A binder to this site on a DUF2750 domain-containing protein from Bacteroidota has to satisfy two kinds of chemistry at once. The helical part of the site mixes acidic side chains with exposed hydrophobic ones, and the neighbouring loops and strands add more polar and nonpolar groups. Covering the hydrophobic surface without leaving nearby carboxylates buried and unpaired is the task of a nanobody (VHH) of 122 residues.

Target sequence: MITKEEVASVSQLDAFARYKYFIKRVADSETIYSLSKNNELALAEIDGMKLVSIWSAPEFAKECAVNEWTDYSVIKLSLDDFKEEVGILISENAYLINVFSIKDKTGFVVKWEELWRDIDDELDEYI

Starting nanobody: QVQLVESGGGVVQAGGSLRLSCAASGSDSRILYMAWYRQAPGNVRRLVAAILSKHGLANYEDSVRGRFTISRDNAENTVSLQMNSLKPEDTAIYYCNVFYYDPANREDGYSWGQGTQVTVSS

The predicted pose of the binder on its target:
């Protein structure tokens, strides 16, 4: 659980800084958060490409449940479940990953393989 | 190997409904993902809807979202596709698909059903 002060502070960072924060927090907690409605994950769209949106904590995800995502709920995924099961959905649909968007601003956009390279590199530092 | 038995196809008028069912059996394998694909004449096989085994998360192709509902019965290892407000362009052979892990052989696998015809007449 994170404080409102931490939420405000991290939300002032640019997209790449938020991405680096995300990687560290997810490697530590081994948990990823997203938004879902009717059992579908929230998707953003850029230039016809669909992106799955993810966050490091439920507080950040909840802040983004606005506008077209107003009826969406936070979903908690273990890192293993995200990799094993959600990875199948992402690869079958060629989705990109929208990491740590904030109100009306896109997060850092990465491919599935790039995301996991960075997560795996951070996990190796906990050995 | 996971074996699949599909049912529920048929002929229906536009605006009608059908429910497809697919039962998975024949293995102690861990089913990770169940899906329906369809193939219209002269076209490639395309994903219609998919559902994850553990979280129940679903994904739909755009043209069926809101009209079709995929669901899973974990006790029976059965996936269903409720198809409402059917249109002629939904006419296709529908295939059940599962992605599984076989812990005995430490291997991933896909299994496909033999397909069931859905025909929507105007």
């Amino acid at each position: 659980m994170i404080t409102k002060e931490e939420v405000a502070s991290v939300s002032q960072l640019d997209a790449f800084a938020r991405y680096k924060y995300f990687i560290k927090r997810v490697a530590d907690s081994e948990t990823i958060y997203s938004l879902s409605k009717n059992n579908e994950l929230a998707l953003a769209e850029i230039d016809g490409m669909k992106l799955v949106s993810i966050w490091s904590a439920p507080e950040f995800a909840k802040e983004c449940a606005v506008n077209e995502w107003t009826d969406y709920s936070v979903i908690k995924l273990s890192l293993d479940d995200f990799k094993e099961e959600v990875g199948i959905l992402i690869s079958e649909n060629a989705y990109l990953i929208n990491v740590f968007s904030i109100k009306d601003k896109t997060g850092f956009v990465v491919k599935w393989e790039e995301l996991w390279r960075d997560i795996d590199d951070e996990l190796d530092e906990y050995i | 190997q996971v074996q699949l038995v599909e049912s529920g196809g048929g002929v229906v008028q536009a605006g009608g409904s059908l429910r497809l069912s697919c039962a998975a059996s024949g293995s102690d394998s861990r089913i990770l993902y169940m899906a329906w694909y369809r193939q219209a004449p002269g076209n490639v096989r395309r994903l219609v809807a998919a559902i994850l085994s553990k979280h129940g998360l679903a994904n739909y192709e755009d043209s069926v979202r809101g009209r079709f509902t995929i669901s899973r019965d974990n006790a029976e290892n059965t996936v269903s596709l409720q198809m409402n407000s059917l249109k002629p362009e939904d006419t296709a052979i529908y295939y059940c698909n599962v992605f599984y892990y076989d812990p005995a052989n430490r291997e991933d696998g896909y299994s496909w059903g033999q397909g069931t015809q859905v025909t929507v007449s105007s």

All structures and outcomes here are predictions from a structural model, plausible but not verified by experiment. Residues are numbered sequentially along each chain, not by an antibody scheme. Each step makes one or two swaps in the running best, initially the starting nanobody, and is compared with it.

## Step 1: Leu52 and Lys54

With phenylalanine in place of Leu52 and arginine in place of Lys54, both in CDR2, the nanobody is expected to be a much weaker binder. Leu52 originally rests on the target's Glu85, Val86 and Leu89. Lys54 forms a salt bridge with the target's Asp81 and a backbone hydrogen bond to Glu85. The variant has no reliable binding mode. Arginine keeps the charge, but both replacements are bulkier, and their effects cannot be separated. Neither is kept.

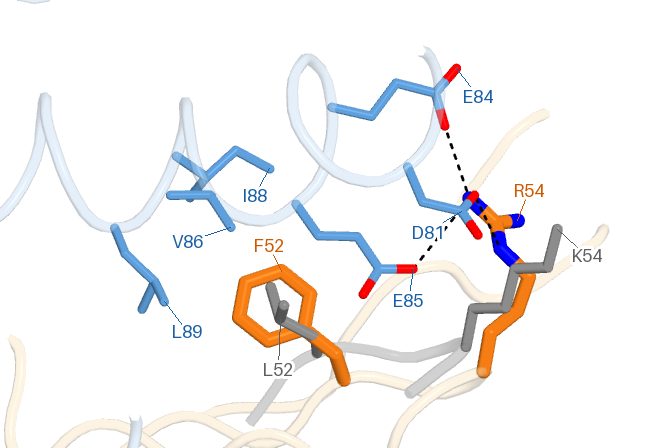
Phenylalanine in place of Leu52 and arginine in place of Lys54 near target Asp81, Glu85, Val86 and Leu89, with old side chains gray, new ones orange and target residues blue. Here and below, any dashes link polar atoms that lie close in one sampled model; the text follows the consensus of the predictions, so the two can differ.

## Step 2: Tyr33

Histidine in place of Tyr33, in CDR1, is expected to reduce affinity sharply. The tyrosine covers the target's Ile88 and Leu89, and without it the model cannot place the nanobody with confidence. A smaller, more polar ring is probably a poor partner for these aliphatic side chains. Tyr33 stays.

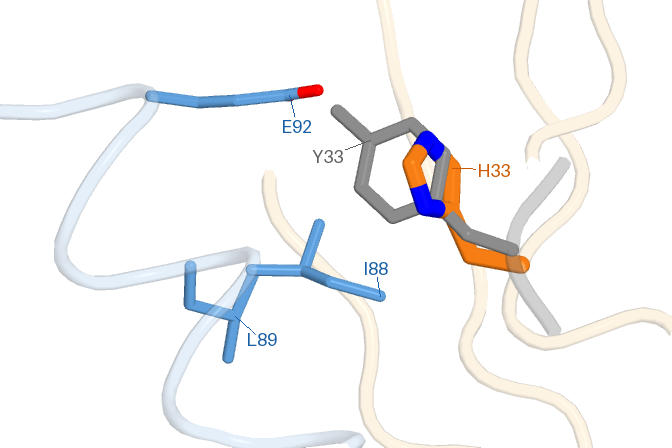
Histidine in place of Tyr33, with target Ile88, Leu89 and Glu92.

## Step 3: Tyr33

Phenylalanine in place of Tyr33 is expected to give a far weaker binder. The ring that lies on the target's Ile88 and Leu89 is preserved, yet no dependable complex emerges. Only the hydroxyl is missing, which suggests that it matters too, perhaps as a partner for the target's nearby Glu92. The swap is dropped.

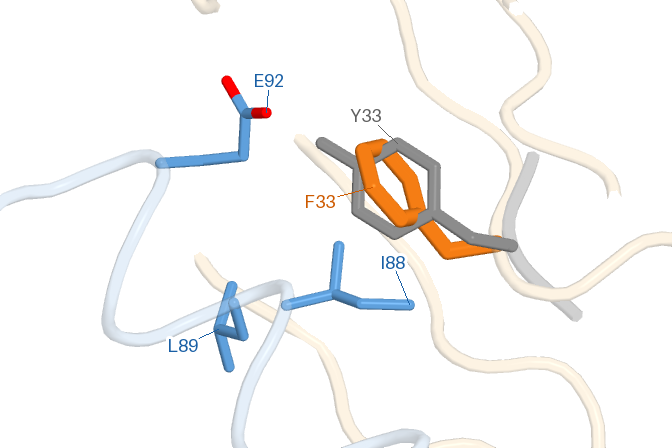
Phenylalanine in place of Tyr33, with target Ile88, Leu89 and Glu92.

## Step 4: Tyr110

Glutamate in place of Tyr110, in CDR3, is expected to reduce affinity. The tyrosine hydrogen-bonds to the target's Glu92, whereas the variant's position on the target is uncertain. Trading a hydrogen-bond donor for a negative charge beside a carboxylate likely introduces repulsion. Tyr110 is retained.

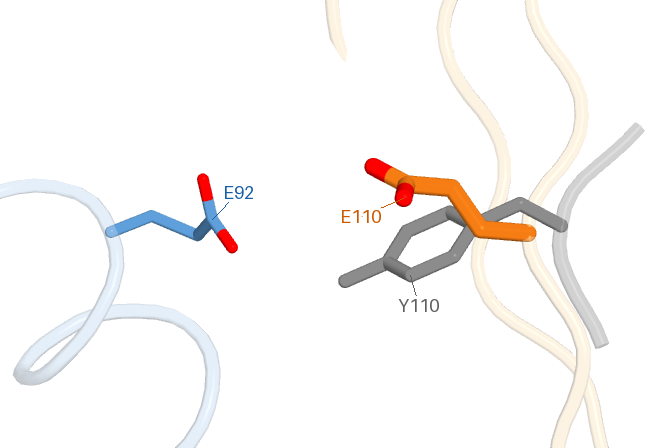
Glutamate in place of Tyr110, with target Glu92.

## Step 5: Ala58 and Phe99

Isoleucine in place of Ala58 in CDR2, together with lysine in place of Phe99 in CDR3, is expected to enhance affinity greatly. Position 58 keeps its backbone-to-backbone hydrogen bond with the target's Asn39, and the larger side chain now lies against Asn39 and Glu40. Lys99 only grazes the target's Ile88, on which the phenylalanine sat, but its positive charge plausibly suits the acidic surroundings.

CDR2 also readjusts: His55 gains contact with the target's Glu85, while Ser53 loses its hydrogen bond there. Neither swap can be credited alone, and both enter the running best.

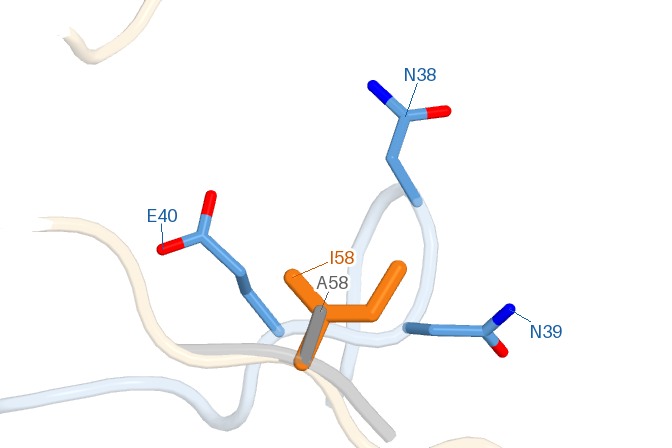
Isoleucine in place of Ala58, with target Asn38, Asn39 and Glu40.

## Step 6: Tyr33 and Leu57

A much weaker binder is expected with tryptophan in place of Tyr33 and alanine in place of Leu57, in CDR2. In the running best, Tyr33 touches the target's Ile88 and hydrogen-bonds to Glu92, while Leu57 meets the target's Leu41 and Leu89. The variant yields no trustworthy arrangement. Losing the hydroxyl, enlarging the ring or removing hydrophobic bulk at 57 could each be responsible. Both swaps are discarded.

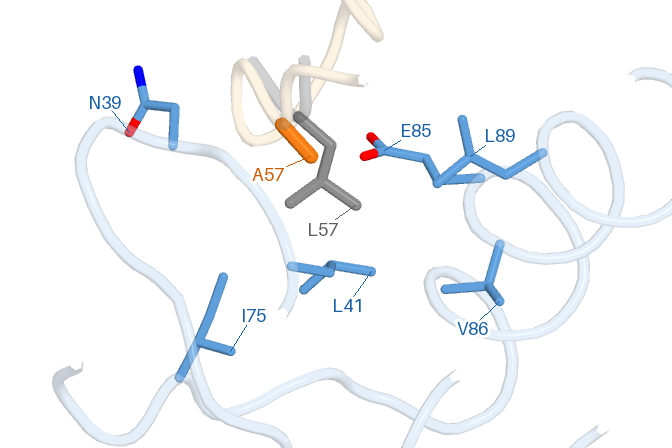
Alanine in place of Leu57, with target Asn39, Leu41, Ile75 and Leu89.

## Step 7: Asn59

Histidine in place of Asn59, in CDR2, is expected to reduce affinity. The asparagine hydrogen-bonds to both Asn93 and Tyr95 of the target. Histidine keeps the first bond but merely leans against Tyr95, so the amide seems better shaped to serve both partners. The nanobody's Arg30 also loses its salt bridge with the target's Glu84. Asn59 remains.

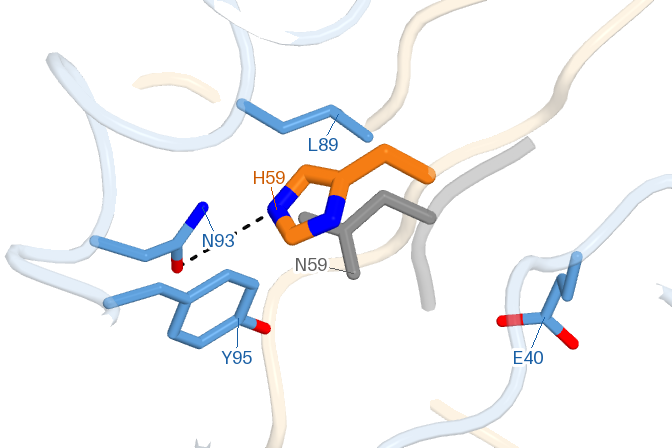
Histidine in place of Asn59, with target Leu89, Asn93 and Tyr95.

## Step 8: Ile58

With serine in place of Ile58, the design is expected to be a weaker binder. The backbone hydrogen bond to the target's Asn39 survives, but the packing against Asn39 and Glu40 disappears, and framework residue Tyr60 no longer rests on Glu40. The isoleucine side chain thus appears to contribute in its own right, and it stays.

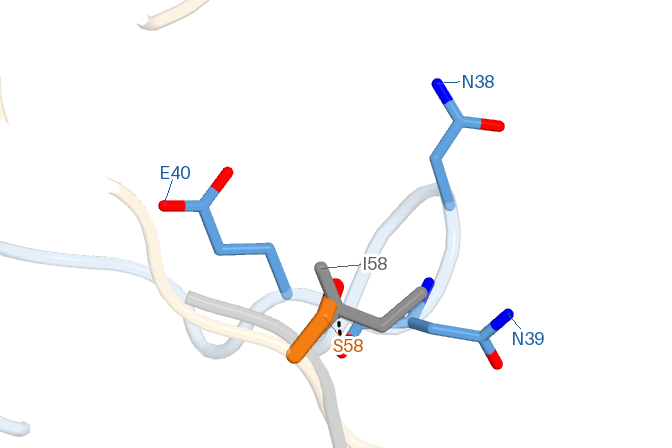
Serine in place of Ile58, with target Asn38, Asn39 and Glu40.

## Step 9: Leu57

Asparagine in place of Leu57 is expected to reduce affinity substantially. The leucine sits against the target's Leu41 and Leu89, and the variant has no credible docked position. Asparagine is similar in size but polar, so this spot probably needs hydrophobic bulk, which the alanine of step 6 also lacks. Leu57 is kept.

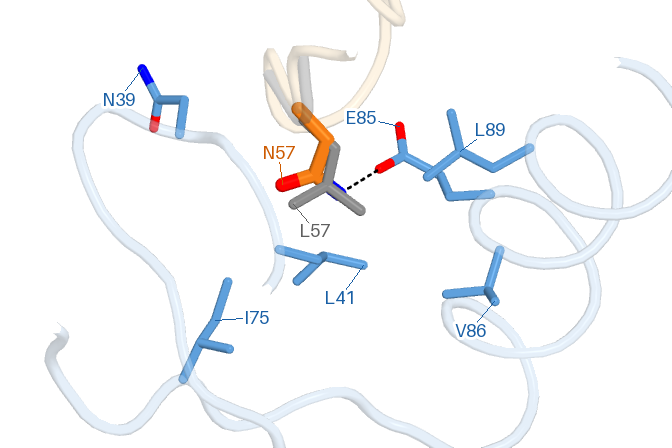
Asparagine in place of Leu57, with target Asn39, Leu41, Ile75 and Leu89.

## Step 10: Ile58

Tyrosine in place of Ile58 is expected to make a far weaker binder. It retains the backbone bond and packing with the target's Asn39 but loses Glu40, as does the nanobody's Tyr60 in part. Leu57 picks up the target's Asn39 and Ile75, while His55 stops packing against Glu85. Taken with serine, this suggests that a mid-sized aliphatic group fits the loop best, although the contacts do not explain so large a drop. The swap is rejected.

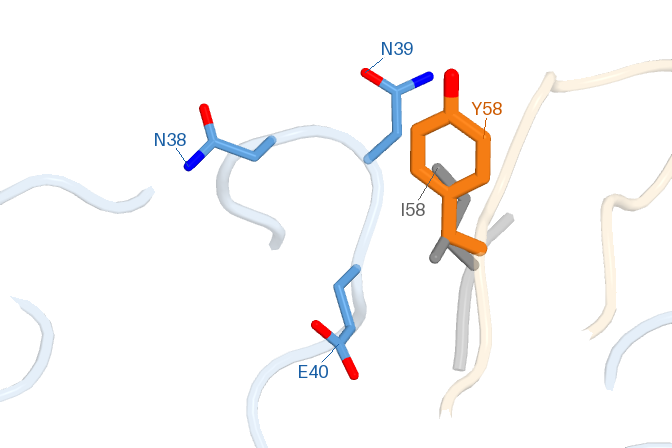
Tyrosine in place of Ile58, with target Asn38, Asn39 and Glu40.

## Step 11: Asp108

Tyrosine in place of Asp108, in CDR3, is expected to enhance affinity. The aspartate makes no lasting contact, whereas the tyrosine lies against the target's Glu84 and hydrogen-bonds to it. The gain probably comes from adding a donor while removing a negative charge near an acidic helix. The nanobody's Leu32 also settles onto the target's Glu84 and Ile88. Tyr108 joins the running best.

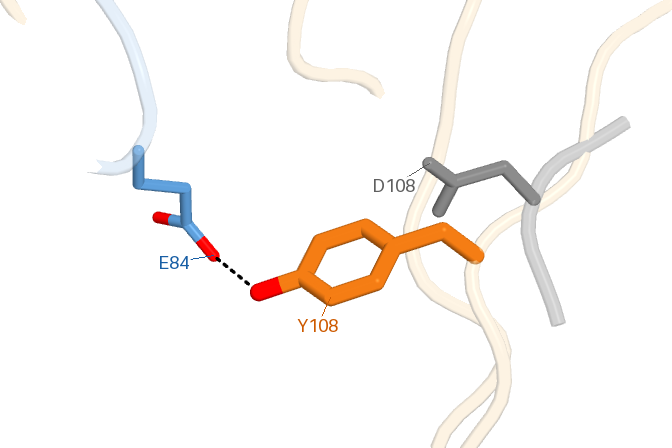
Tyrosine in place of Asp108, with target Glu84.

## Step 12: Arg30

Affinity is expected to fall with glycine in place of Arg30, in CDR1. The arginine forms a salt bridge with the target's Glu84, and glycine offers nothing in its stead. A second salt bridge, which the nanobody's Lys99 by now makes with the target's Glu92, is lost as well. Charge pairing along this helix appears valuable, and Arg30 stays.

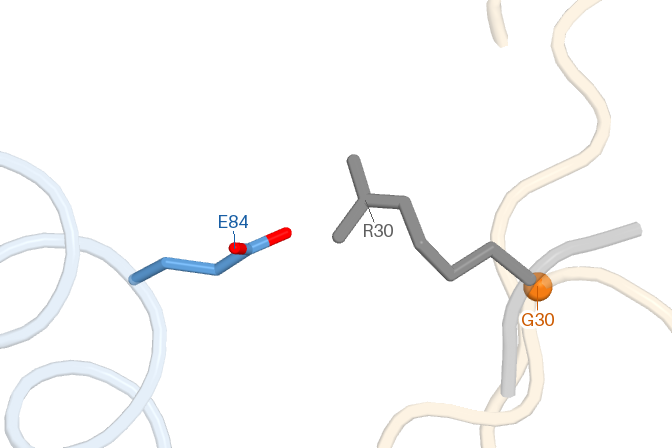
Glycine in place of Arg30, with target Glu84.

## Step 13: Leu52 and Gly56

Phenylalanine in place of Leu52 and alanine in place of Gly56, both in CDR2, are together expected to give a weaker binder. The ring adds the target's Ile88 to the leucine's contacts with Glu85 and Leu89, while position 56 still only brushes the target's Asn39. Elsewhere, the nanobody's Tyr33 and Lys99 lose packing against Glu92, and Asn59 loses its hydrogen bond to the target's Tyr95. The ring may displace its neighbours, though the alanine could share responsibility. Neither swap is carried forward.

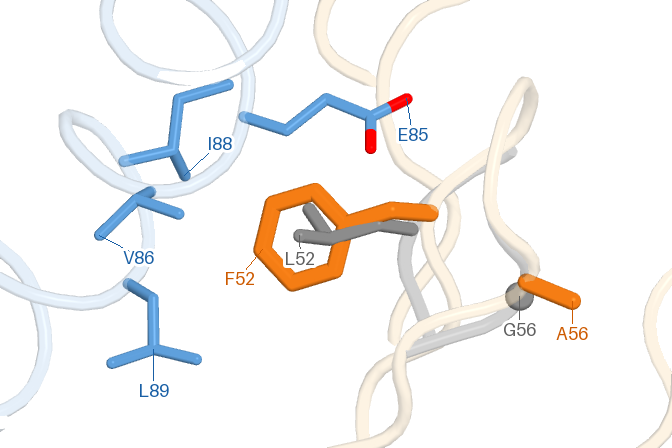
Phenylalanine in place of Leu52 and alanine in place of Gly56, with target Glu85, Val86, Ile88 and Leu89.

## Step 14: Leu52

Tyrosine in place of Leu52 is expected to reduce affinity by a wide margin. It keeps the contacts with the target's Glu85 and Leu89, reaches Ile88 and hydrogen-bonds to the backbone of Leu89. However, the nanobody's Lys99 loses its packing and salt bridge with the target's Glu92. Every variant with an aromatic residue at 52 is predicted to bind less well, which points to crowding despite the extra local contacts. Leu52 remains.

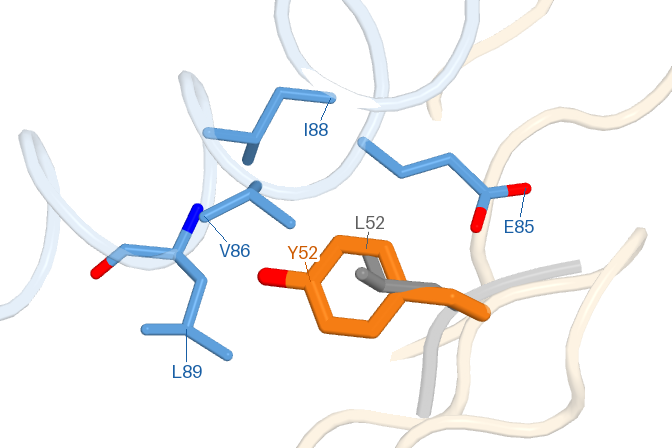
Tyrosine in place of Leu52, with target Glu85, Val86, Ile88 and Leu89.

## Step 15: Leu32

The nanobody is expected to be a weaker binder with threonine in place of Leu32, in CDR1. Leucine lies against the target's Glu84 and Ile88, while threonine just skims these residues and Glu85. It is probably too short and too polar to cover that surface. The swap is not kept.

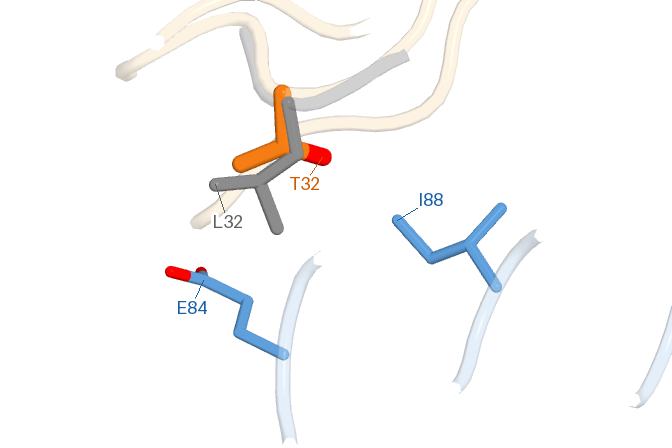
Threonine in place of Leu32, with target Glu84 and Ile88.

## Step 16: His55

Threonine in place of His55, in CDR2, is expected to enhance affinity. Like histidine, it contacts the target's Leu77 and Asp81 and hydrogen-bonds to Glu85. It also packs against Glu85 and adds a backbone hydrogen bond to it. The compact side chain plausibly lets the loop sit closer, so that hydroxyl and backbone both engage the carboxylate. The nanobody's Tyr60 also gains a backbone hydrogen bond to the target's Glu40. Thr55 becomes part of the running best.

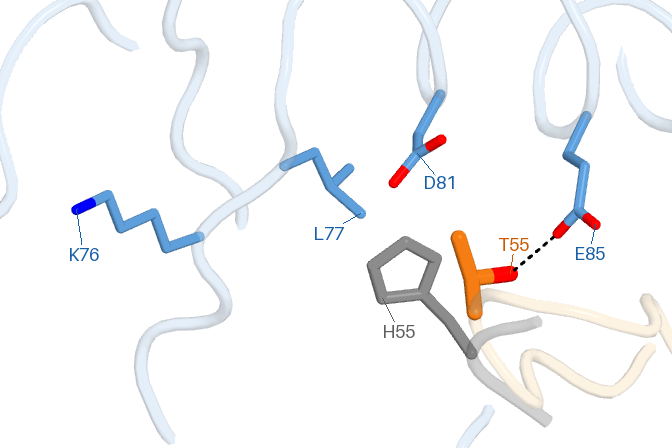
Threonine in place of His55, with target Lys76, Leu77, Asp81 and Glu85.

## Step 17: Ser53 and Tyr108

Asparagine in place of Ser53 in CDR2, combined with isoleucine in place of Tyr108, is expected to reduce affinity. Position 53 hardly meets the target's Glu85 in either form. Ile108 gives up the tyrosine's hydrogen bond and packing with the target's Glu84, and the nanobody's Lys99 loses touch with Ile88. The change at 108 is the likelier cause, though it is not isolated. Both swaps are dropped.

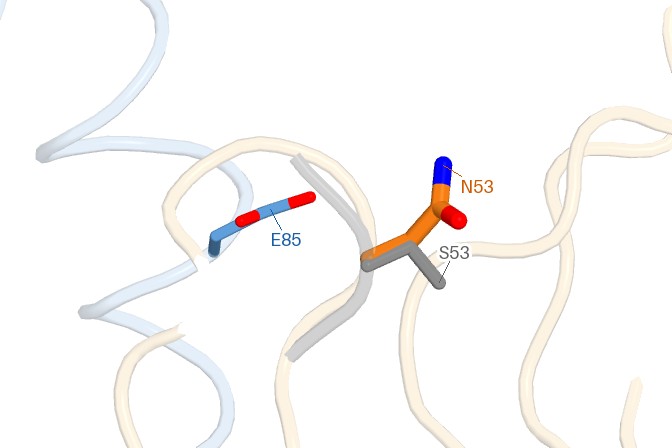
Asparagine in place of Ser53, with target Glu85.

## Step 18: Gly56

Tryptophan in place of Gly56 is expected to leave affinity about the same. Glycine makes only a glancing contact with the target's Asn39. Tryptophan forms a backbone hydrogen bond to that residue, but its ring finds nothing to rest on and presumably faces away from the interface. Gly56 is retained.

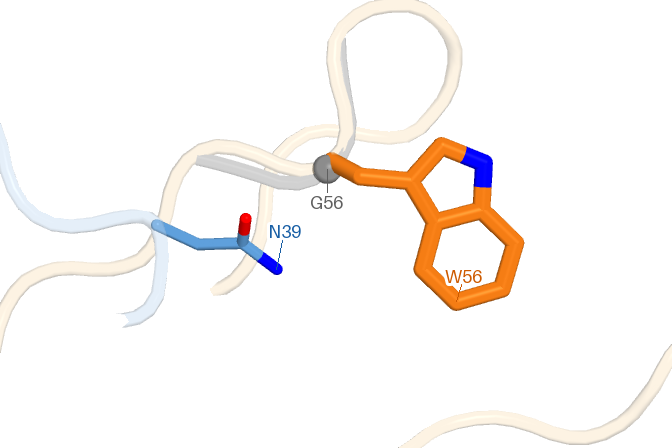
Tryptophan in place of Gly56, with target Asn39.

## The resulting design

The best design overall comes from step 16 and carries Thr55, Ile58, Lys99 and Tyr108. It is expected to be a much stronger binder than the starting nanobody, and its interface is modelled with confidence.

Final nanobody: QVQLVESGGGVVQAGGSLRLSCAASGSDSRILYMAWYRQAPGNVRRLVAAILSKTGLINYEDSVRGRFTISRDNAENTVSLQMNSLKPEDTAIYYCNVKYYDPANREYGYSWGQGTQVTVSS

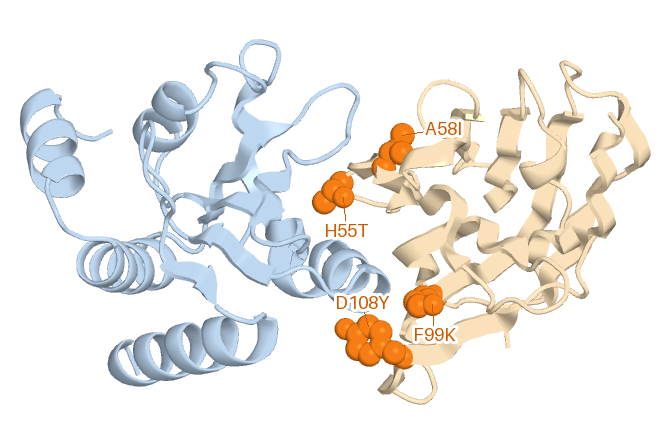
The final complex, with the target pale blue, the nanobody pale orange and the side chains that differ from the start as orange spheres.

## What the target asks of a binder

The predictions favor positive charges and hydrogen-bond donors along the target's acidic helical face. The nanobody's Arg30 and Tyr108 serve Glu84, Lys54 pairs with Asp81, Thr55 holds Glu85, and Lys99 and framework Tyr37 meet Glu92. At the edge, framework Asp62 and Arg65 pair with the target's Lys50 and Glu40, though neither is varied here.

The target's hydrophobic Ile88, Leu89, Leu41 and Ile75 are best covered by leucines at nanobody positions 32, 52 and 57 and by tyrosine, hydroxyl included, at 33. The target's Asn39–Glu40 loop favors a backbone hydrogen bond and a mid-sized branched side chain at 58, while its Asn93 and Tyr95 favor an amide at 59.

The predictions argue against acidic residues at nanobody positions 108 and 110, aromatic rings at 52 and 58, small or polar side chains at 32, 57 and 58, and removal of the charge at 30. Added bulk at 56 brings no predicted benefit.